Student: The target is the MOSC domain-containing protein from Rhabdothermincola.

Target sequence: MTTAGGDRPEGTGGEDLLGVHLERIRQAPADHGIVELVVRRPAVDQREVLDEAQLDIASGLVGDSWSTRSSSRRPEGPDPDRQLTLVSARVMELLAGPRDRWPEAGDQLYVDLDLSEANLPPGSRLAIGETLIEITAQPHRGCAKFSRRFGADAVRLVNSPIGCALRLRGVNARVVRGGAIRRGDTISKA

Starting minibinder: MEKKIADIFVLEDGFDPDEDNDDPDFIHVLVIFEDGSWVLEYVRYKDLPAYLRRLERRRRRNRR

Backbone model:
Amino acid sequence: MTTAGGDRPEGTGGEDLLGVHLERIRQAPADHGIVELVVRRPAVDQREVLDEAQLDIASGLVGDSWSTRSSSRRPEGPDPDRQLTLVSARVMELLAGPRDRWPEAGDQLYVDLDLSEANLPPGSRLAIGETLIEITAQPHRGCAKFSRRFGADAVRLVNSPIGCALRLRGVNARVVRGGAIRRGDTISKA
Amino acid sequence: MEKKIADIFVLEDGFDPDEDNDDPDFIHVLVIFEDGSWVLEYVRYKDLPAYLRRLERRRRRNRR
């Protein structure tokens, strides 16, 4: 049994506009991109847009709620393969529009970089300033709050075959080397 | 009359600190109907396979 959503049938107007957005997303920088936004999530429904943040091998984005998570599914602590989330700035322009809505997605790093699996297979490393992060194999898919905030059409898109290939919902990563990161930093293949 | 199912998505792999319910034994399933409406069902993880089979049987009936 498959639970993956299929592409919608072709139609005039809407699919033409989506195709333009998808092409724009595909054309994001492949090697040297930009950190457009840094968001810390210290607690439920809280978002802090930061000019500078610290990455730490043990805690991820310092002050984010990931590090304090407990779950009966993972009694040993938070999942290290979900320590950081990255999402494409170009995808957020499509799904959310203006930048002040982007933190509603619940991600931490919003980057102008091609996050597709073809460009950044699991194990790929990215440098931000002196820090180093590694893309993990853990998939990043929509959640209940993402669905409520952006609607079923967004969830359908990000979970479609093309949405998964382009990783339109985003990617998970872990910190390999800590340090400071800043909004506006270059994020580059290492 | 039973709405026709267009898509079913299991929303399992996202951690979102904003989830009102973080019970690890449950997962959301998004069901999208052909009329564009949708529901989020909160399903016990261990019951997920049976639930998905029930949805697929419904979707097959809806194709007639």

Tutor: Every structure and outcome here is a computed prediction, with nothing measured in a laboratory.

Student: Do D18N and E19A together give the target a stronger partner than the starting design?

Tutor: No, a predicted equivalent, so the start remains our reference, the best design so far. It has no reliable pose on the target. With two negative charges removed from this binder loop, Asn18 and Ala19 only graze the target, both near its Cys143 and Lys145.

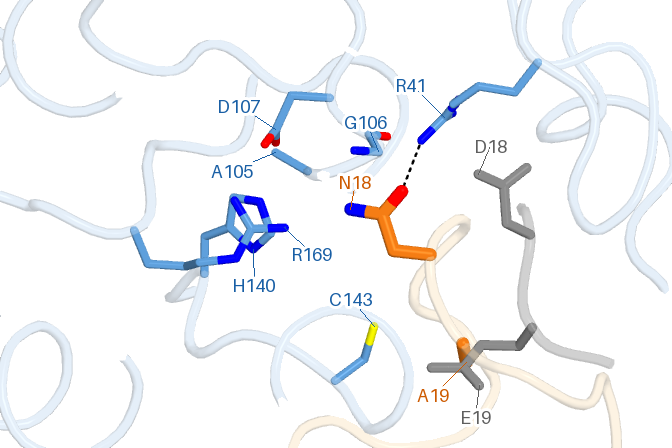
Close-up of D18N and E19A near target Arg41, Gly106 and Cys143, with old side chains gray, new ones orange and target residues blue. In every panel, a dashed line is a polar contact in that particular model; the description keeps to bonds found in a majority of the models.

Student: Would F26Y with Y45F make the binder better?

Tutor: Probably not; it looks unchanged. The binder gains a hydroxyl on its second strand and loses one on its helix, and its placement stays uncertain.

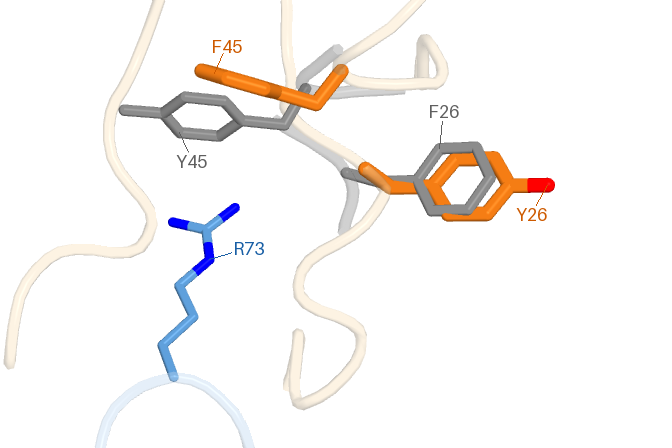
F26Y and Y45F, shown with target Arg73.

Student: After E12P, does the binder bind more or less avidly?

Tutor: Apparently neither, in the prediction. Proline removes a charge and restricts the loop backbone, but no dependable pose emerges.

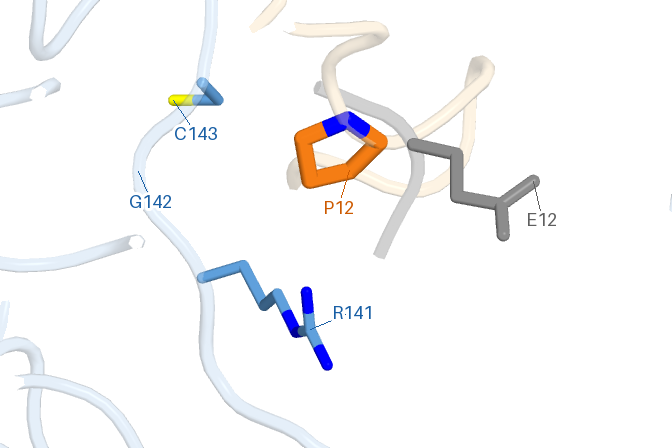
E12P, shown with target Arg141, Gly142 and Cys143.

Student: Does D13V, next along that loop, make a stronger partner?

Tutor: No, the computed result is about the same. Trading the acid for a small, branched hydrophobic side chain still leaves the binder without a settled position.

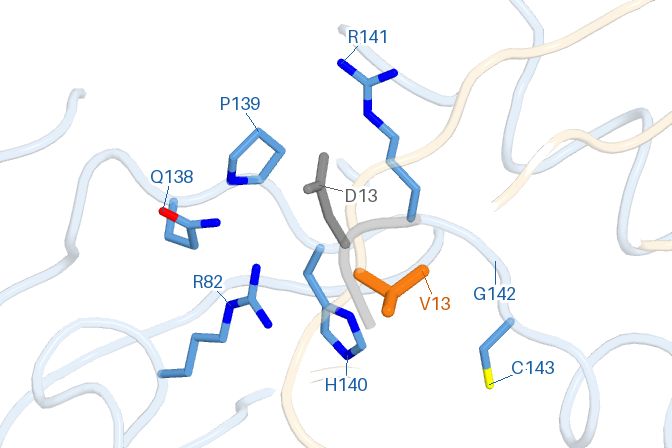
D13V, shown with target Arg82 and the stretch from Gln138 to Cys143.

Student: Would L30Y improve the binder?

Tutor: Probably not; it looks worse. A bulky aromatic replaces leucine on the second strand. Neither version docks convincingly, so contacts cannot explain the decline.

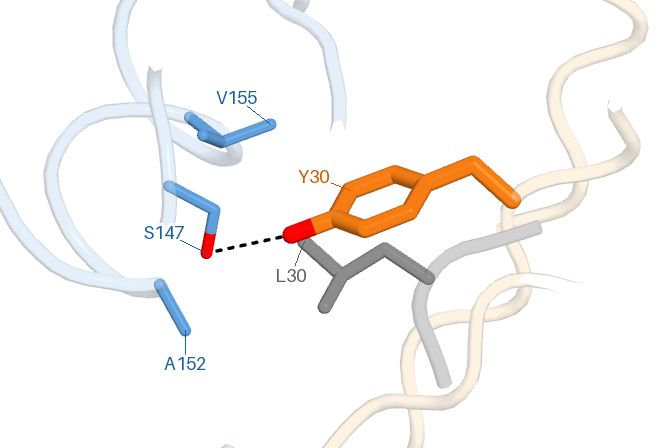
L30Y, shown with target Ser147, Ala152 and Val155.

Student: With D13P, is binding more or less avid?

Tutor: More avid, the prediction suggests, and this variant becomes the reference. A credible pose now appears, with the binder's Pro13 resting against target Arg73. Since valine made no difference here, losing the acid seems insufficient. Proline's ring may hold the loop in a shape that suits the target.

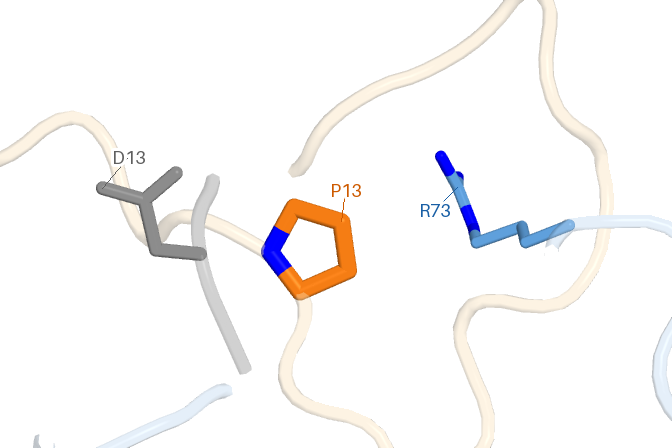
D13P, shown with target Arg73.

Student: Does adding D22K give a stronger partner than this reference?

Tutor: No, a weaker one is predicted. The binder's Asp22 hydrogen-bonds to target Ser71 and, through a backbone bond, to Ser72. With lysine, the pose becomes uncertain. A short hydrogen-bond acceptor gives way to a long positive side chain, which may be unwelcome so near target Arg73.

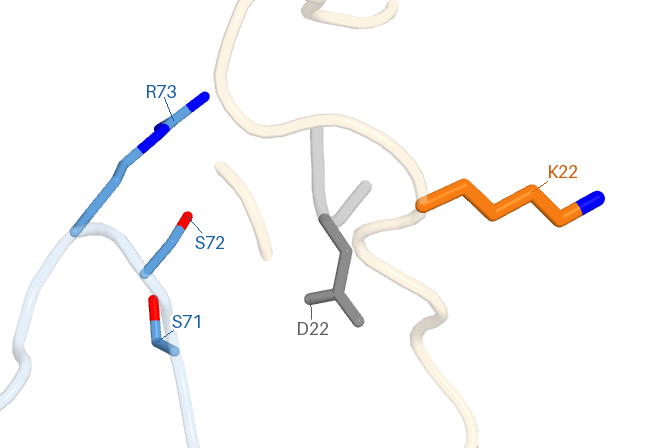
D22K, shown with target Ser71, Ser72 and Arg73.

Student: Would W38F make a better binder?

Tutor: Probably not; it looks worse. On the binder's third strand, Trp38 lies against target Gly5, Ser147 and Ala152 and hydrogen-bonds to the backbone of Gly6. Phenylalanine is smaller and cannot make that bond, and the variant has no reliable pose. Those contacts may help steady this particular reference.

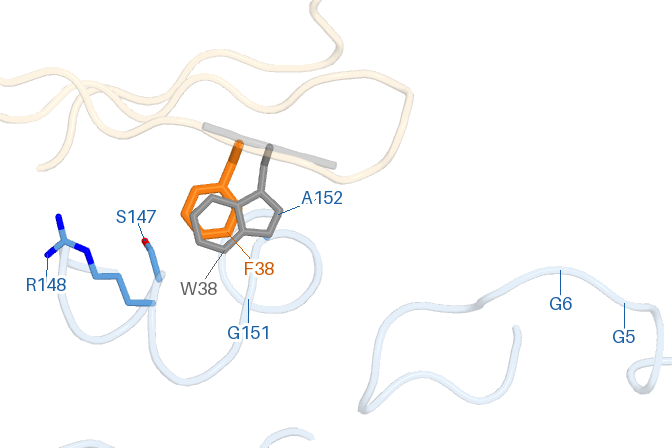
W38F, shown with target Gly5, Gly6, Ser147 and Ala152.

Student: After P13F and L30I, does it bind more or less avidly?

Tutor: Less avidly, by the prediction. The binder's Phe13 only brushes target Arg82, whereas proline sits against Arg73. Its Ile30 keeps leucine's contact with target Val155 but loses Ala152. Binder Asp16 gains a contact with target Cys143, but Phe15, Asn21 and Asp22 all lose interactions. The loop seems to shift, though neither mutation can be blamed alone.

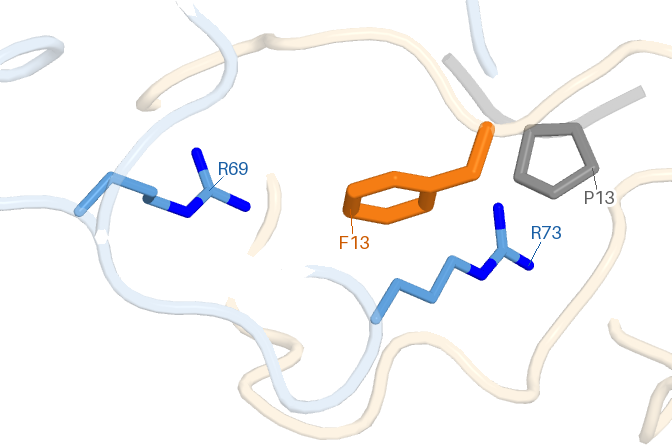
P13F, shown with target Arg69 and Arg73.

Student: Does D23Y offer the target a stronger partner?

Tutor: No, the modelled partner is weaker. The binder's Asp23 has a backbone hydrogen bond with target Arg73, and with tyrosine there is no dependable pose. Tyrosine could in principle keep such a bond, so the cost may lie in its bulk or the lost negative charge.

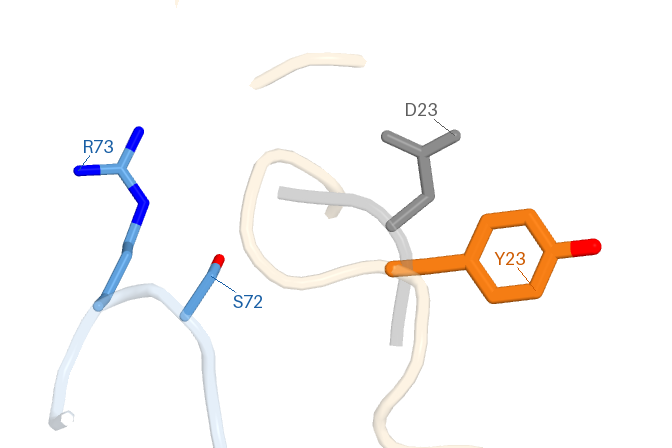
D23Y, shown with target Ser72 and Arg73.

Student: Would Y45H make the binder better?

Tutor: Probably not; it looks unchanged. Tyr45, on the binder's helix, only skims target Arg73, and histidine makes no lasting contact. There seems little to lose at this fringe position.

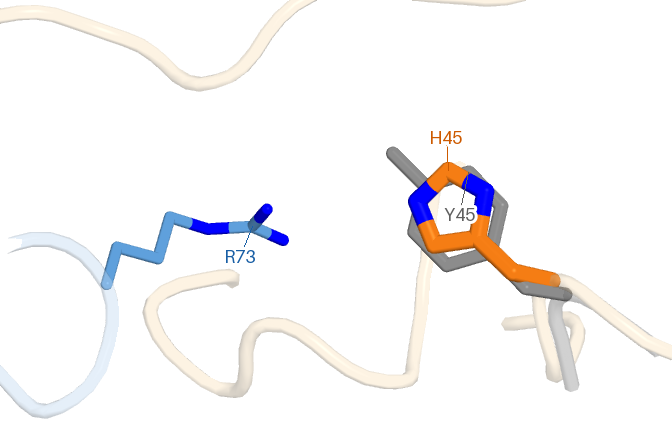
Y45H, shown with target Arg73.

Student: With F15N, does the binder hold on more or less avidly?

Tutor: More avidly, the prediction indicates, so this becomes the reference, carrying D13P with it. The binder's Phe15 leans on target Arg82 and has a backbone hydrogen bond with Arg69. Asparagine keeps that bond, adds a backbone bond with target Arg41, nestles against Thr85 and hydrogen-bonds to Asn172. Binder Pro13 also gains a backbone bond with target Arg82. A small amide, able to donate and accept hydrogen bonds, seems to suit this polar site better than a hydrophobic ring.

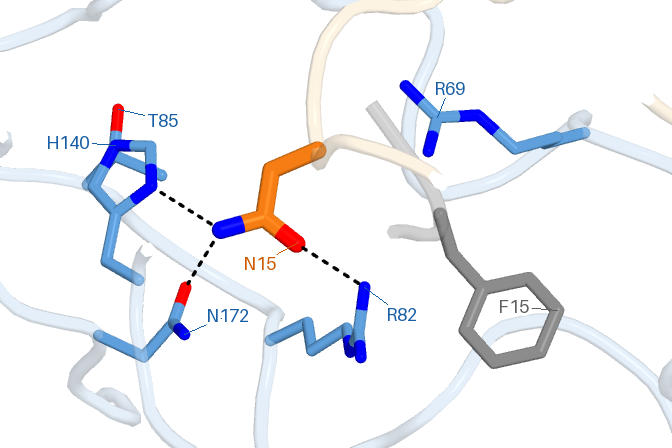
F15N, shown with target Arg69, Arg82, Thr85 and Asn172.

Student: Does W38A now give a stronger partner?

Tutor: No, an equivalent one in the prediction, and tryptophan stays. Alanine barely reaches target Ala152, which Trp38 sits against. Binder Asn21 and Asp22 also lose hydrogen bonds to target Arg73 and Ser71, at no evident cost. The contacts don't fully explain why alanine is tolerated when phenylalanine is not, but the references differ, and Asn15 may make the binder less reliant on the large ring.

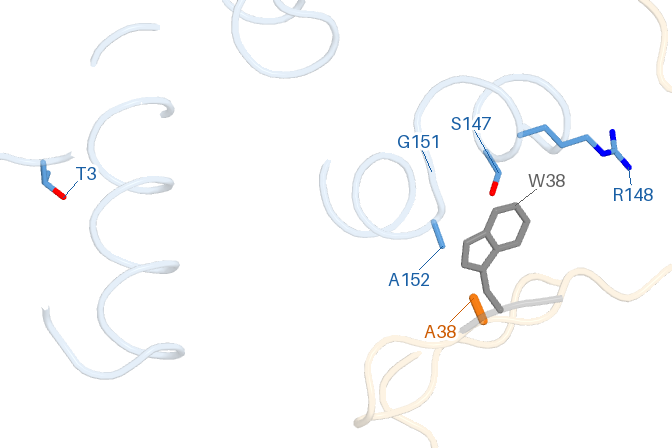
W38A, shown with target Ser147, Arg148, Gly151 and Ala152.

Student: Would P13N together with N15Y improve it?

Tutor: Probably not; it looks far worse. The pose becomes unreliable, so the binder can no longer count on Pro13 meeting target Arg73 and Arg82, or on Asn15's hydrogen bonds. Plausibly the loop loosens while a large ring crowds the polar site, but this variant cannot separate those effects.

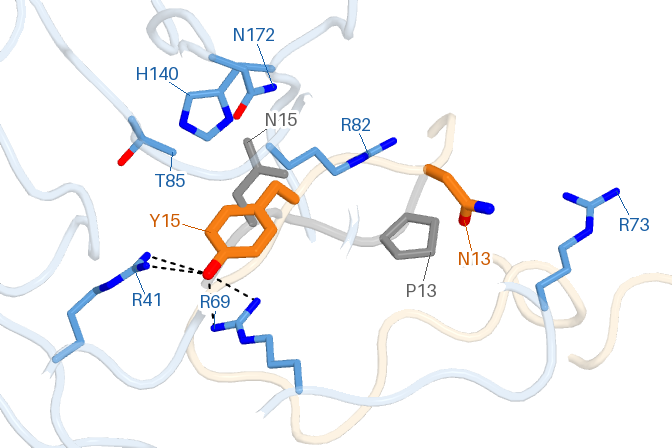
P13N and N15Y, shown with target Arg41, Arg69, Arg73, Arg82 and Asn172.

Student: After D16L and D20R, is binding more or less avid?

Tutor: Far less avid, the prediction says. In the binder's loop, Asp16 forms salt bridges with target Arg47 and Arg149, while Asp20 pairs with Arg148 and touches Lys145. Leu16 rests on target Gly106 and Lys145 but cannot pair with a charge, and Arg20 finds no steady partner. Binder Asp18 loses its bridge to target Arg47 too. Removing two acids and adding a base probably suits this positive surface poorly, though each mutation's share is unknown.

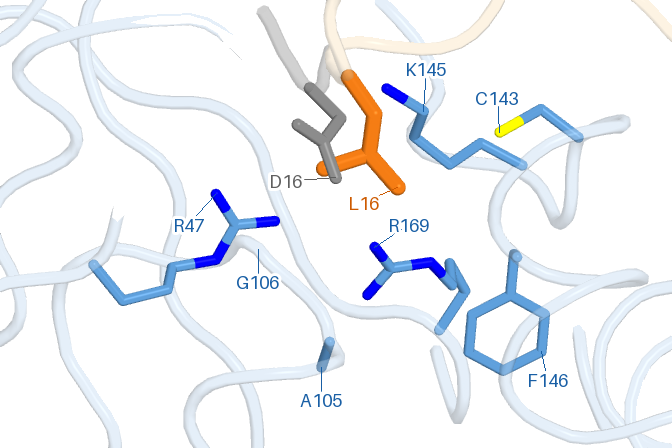
D16L, shown with target Arg47, Gly106, Cys143 and Lys145.

Student: Do P17I and H28Y make a stronger partner than the reference?

Tutor: Yes, a far stronger one is predicted, and it becomes the reference. The binder's Pro17 lies against target Arg41 and Ser65. Ile17 instead meets the hydrophobic Val44 and makes a backbone hydrogen bond with Lys145. On the binder's second strand, Tyr28 keeps histidine's contact with target Ala144 and adds a hydrogen bond to Arg148, perhaps through its longer reach.

The loop's other contacts shift as well. Binder Asp18 gains a salt bridge with target Arg148, while Asp16 loses its bridge to Arg149 and comes close to the like-charged Asp45. Either mutation, or both, could be behind the gain.

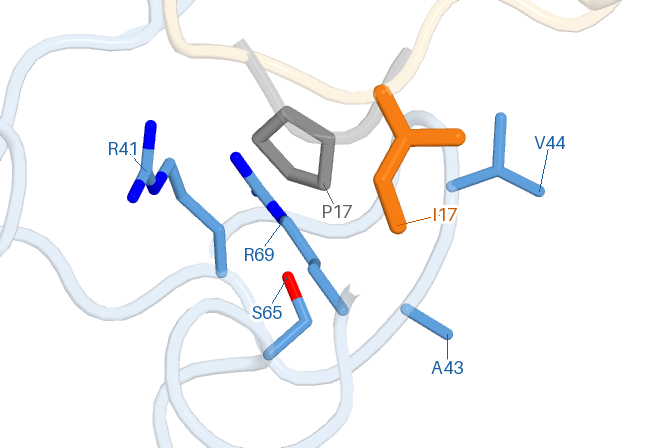
P17I, shown with target Arg41, Ala43, Val44, Ser65 and Arg69.

Student: Would A6L make the binder better?

Tutor: Probably not; it looks unchanged, so alanine stays. On the binder's first strand, Ala6 just grazes target Arg156, and leucine settles against it. More contact with a long, flexible side chain need not bring any benefit.

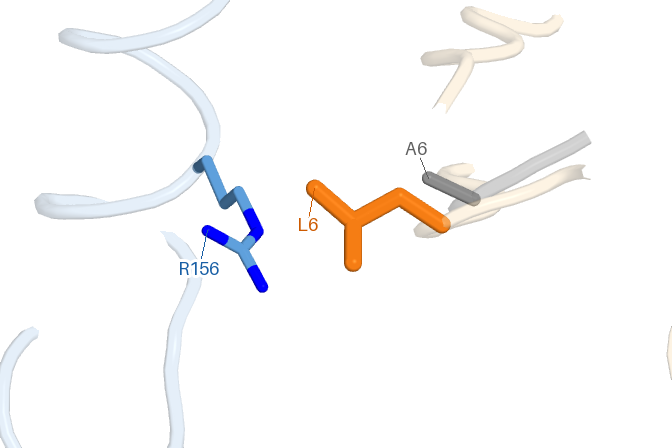
A6L, shown with target Arg156.

Student: Which design is best overall?

Tutor: The one carrying D13P, F15N, P17I and H28Y. It is predicted to be far better than the start, with a confidently modelled interface.

Final sequence: MEKKIADIFVLEPGNDIDEDNDDPDFIYVLVIFEDGSWVLEYVRYKDLPAYLRRLERRRRRNRR

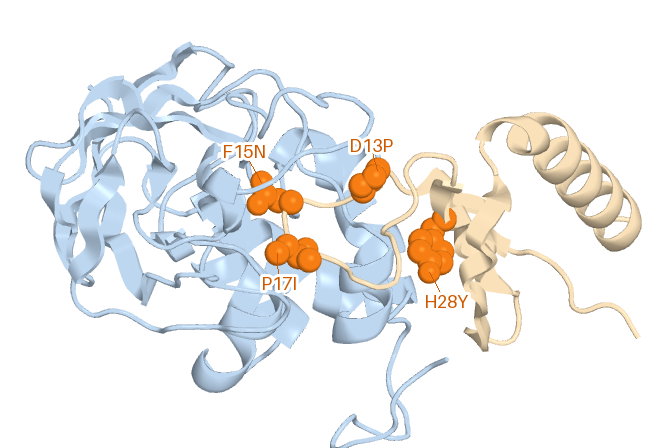
The whole final complex, with the target pale blue, the binder pale orange and side chains that differ from the start as orange spheres.

Student: What does this target want from a binder?

Tutor: The predictions favor a shaped, acidic loop beside a largely hydrophobic sheet face. In the binder's loop, the clearest preferences are proline at 13, against target Arg73, and a small amide at 15, hydrogen-bonding with target Arg41, Arg69, Arg82 and Asn172. Binder Asp16 pairs with target Arg47 and Lys145, and Asp18 with Arg148. Hydrophobic Ile17, facing target Val44, and Tyr28, a ring that hydrogen-bonds to target Arg148, are favored as a pair.

On the sheet, binder Phe9, Leu11, Leu30, Ile32, Trp38 and Leu40 cover the target's helical surface around Ala144, Ser147, Ala152, Val155 and Arg156, and binder Asp7 forms a salt bridge with that arginine. Most of these are never varied, so their support comes from the modelled contacts alone. Binder positions 6 and 45 tolerate the changes tried, while tolerance at 38 seems to depend on the rest of the design.

The predictions argue against tyrosine at binder position 30, a large ring at 15, and replacing the loop's acids with positive or bulky side chains, as at 22, at 23, and at 16 and 20 together.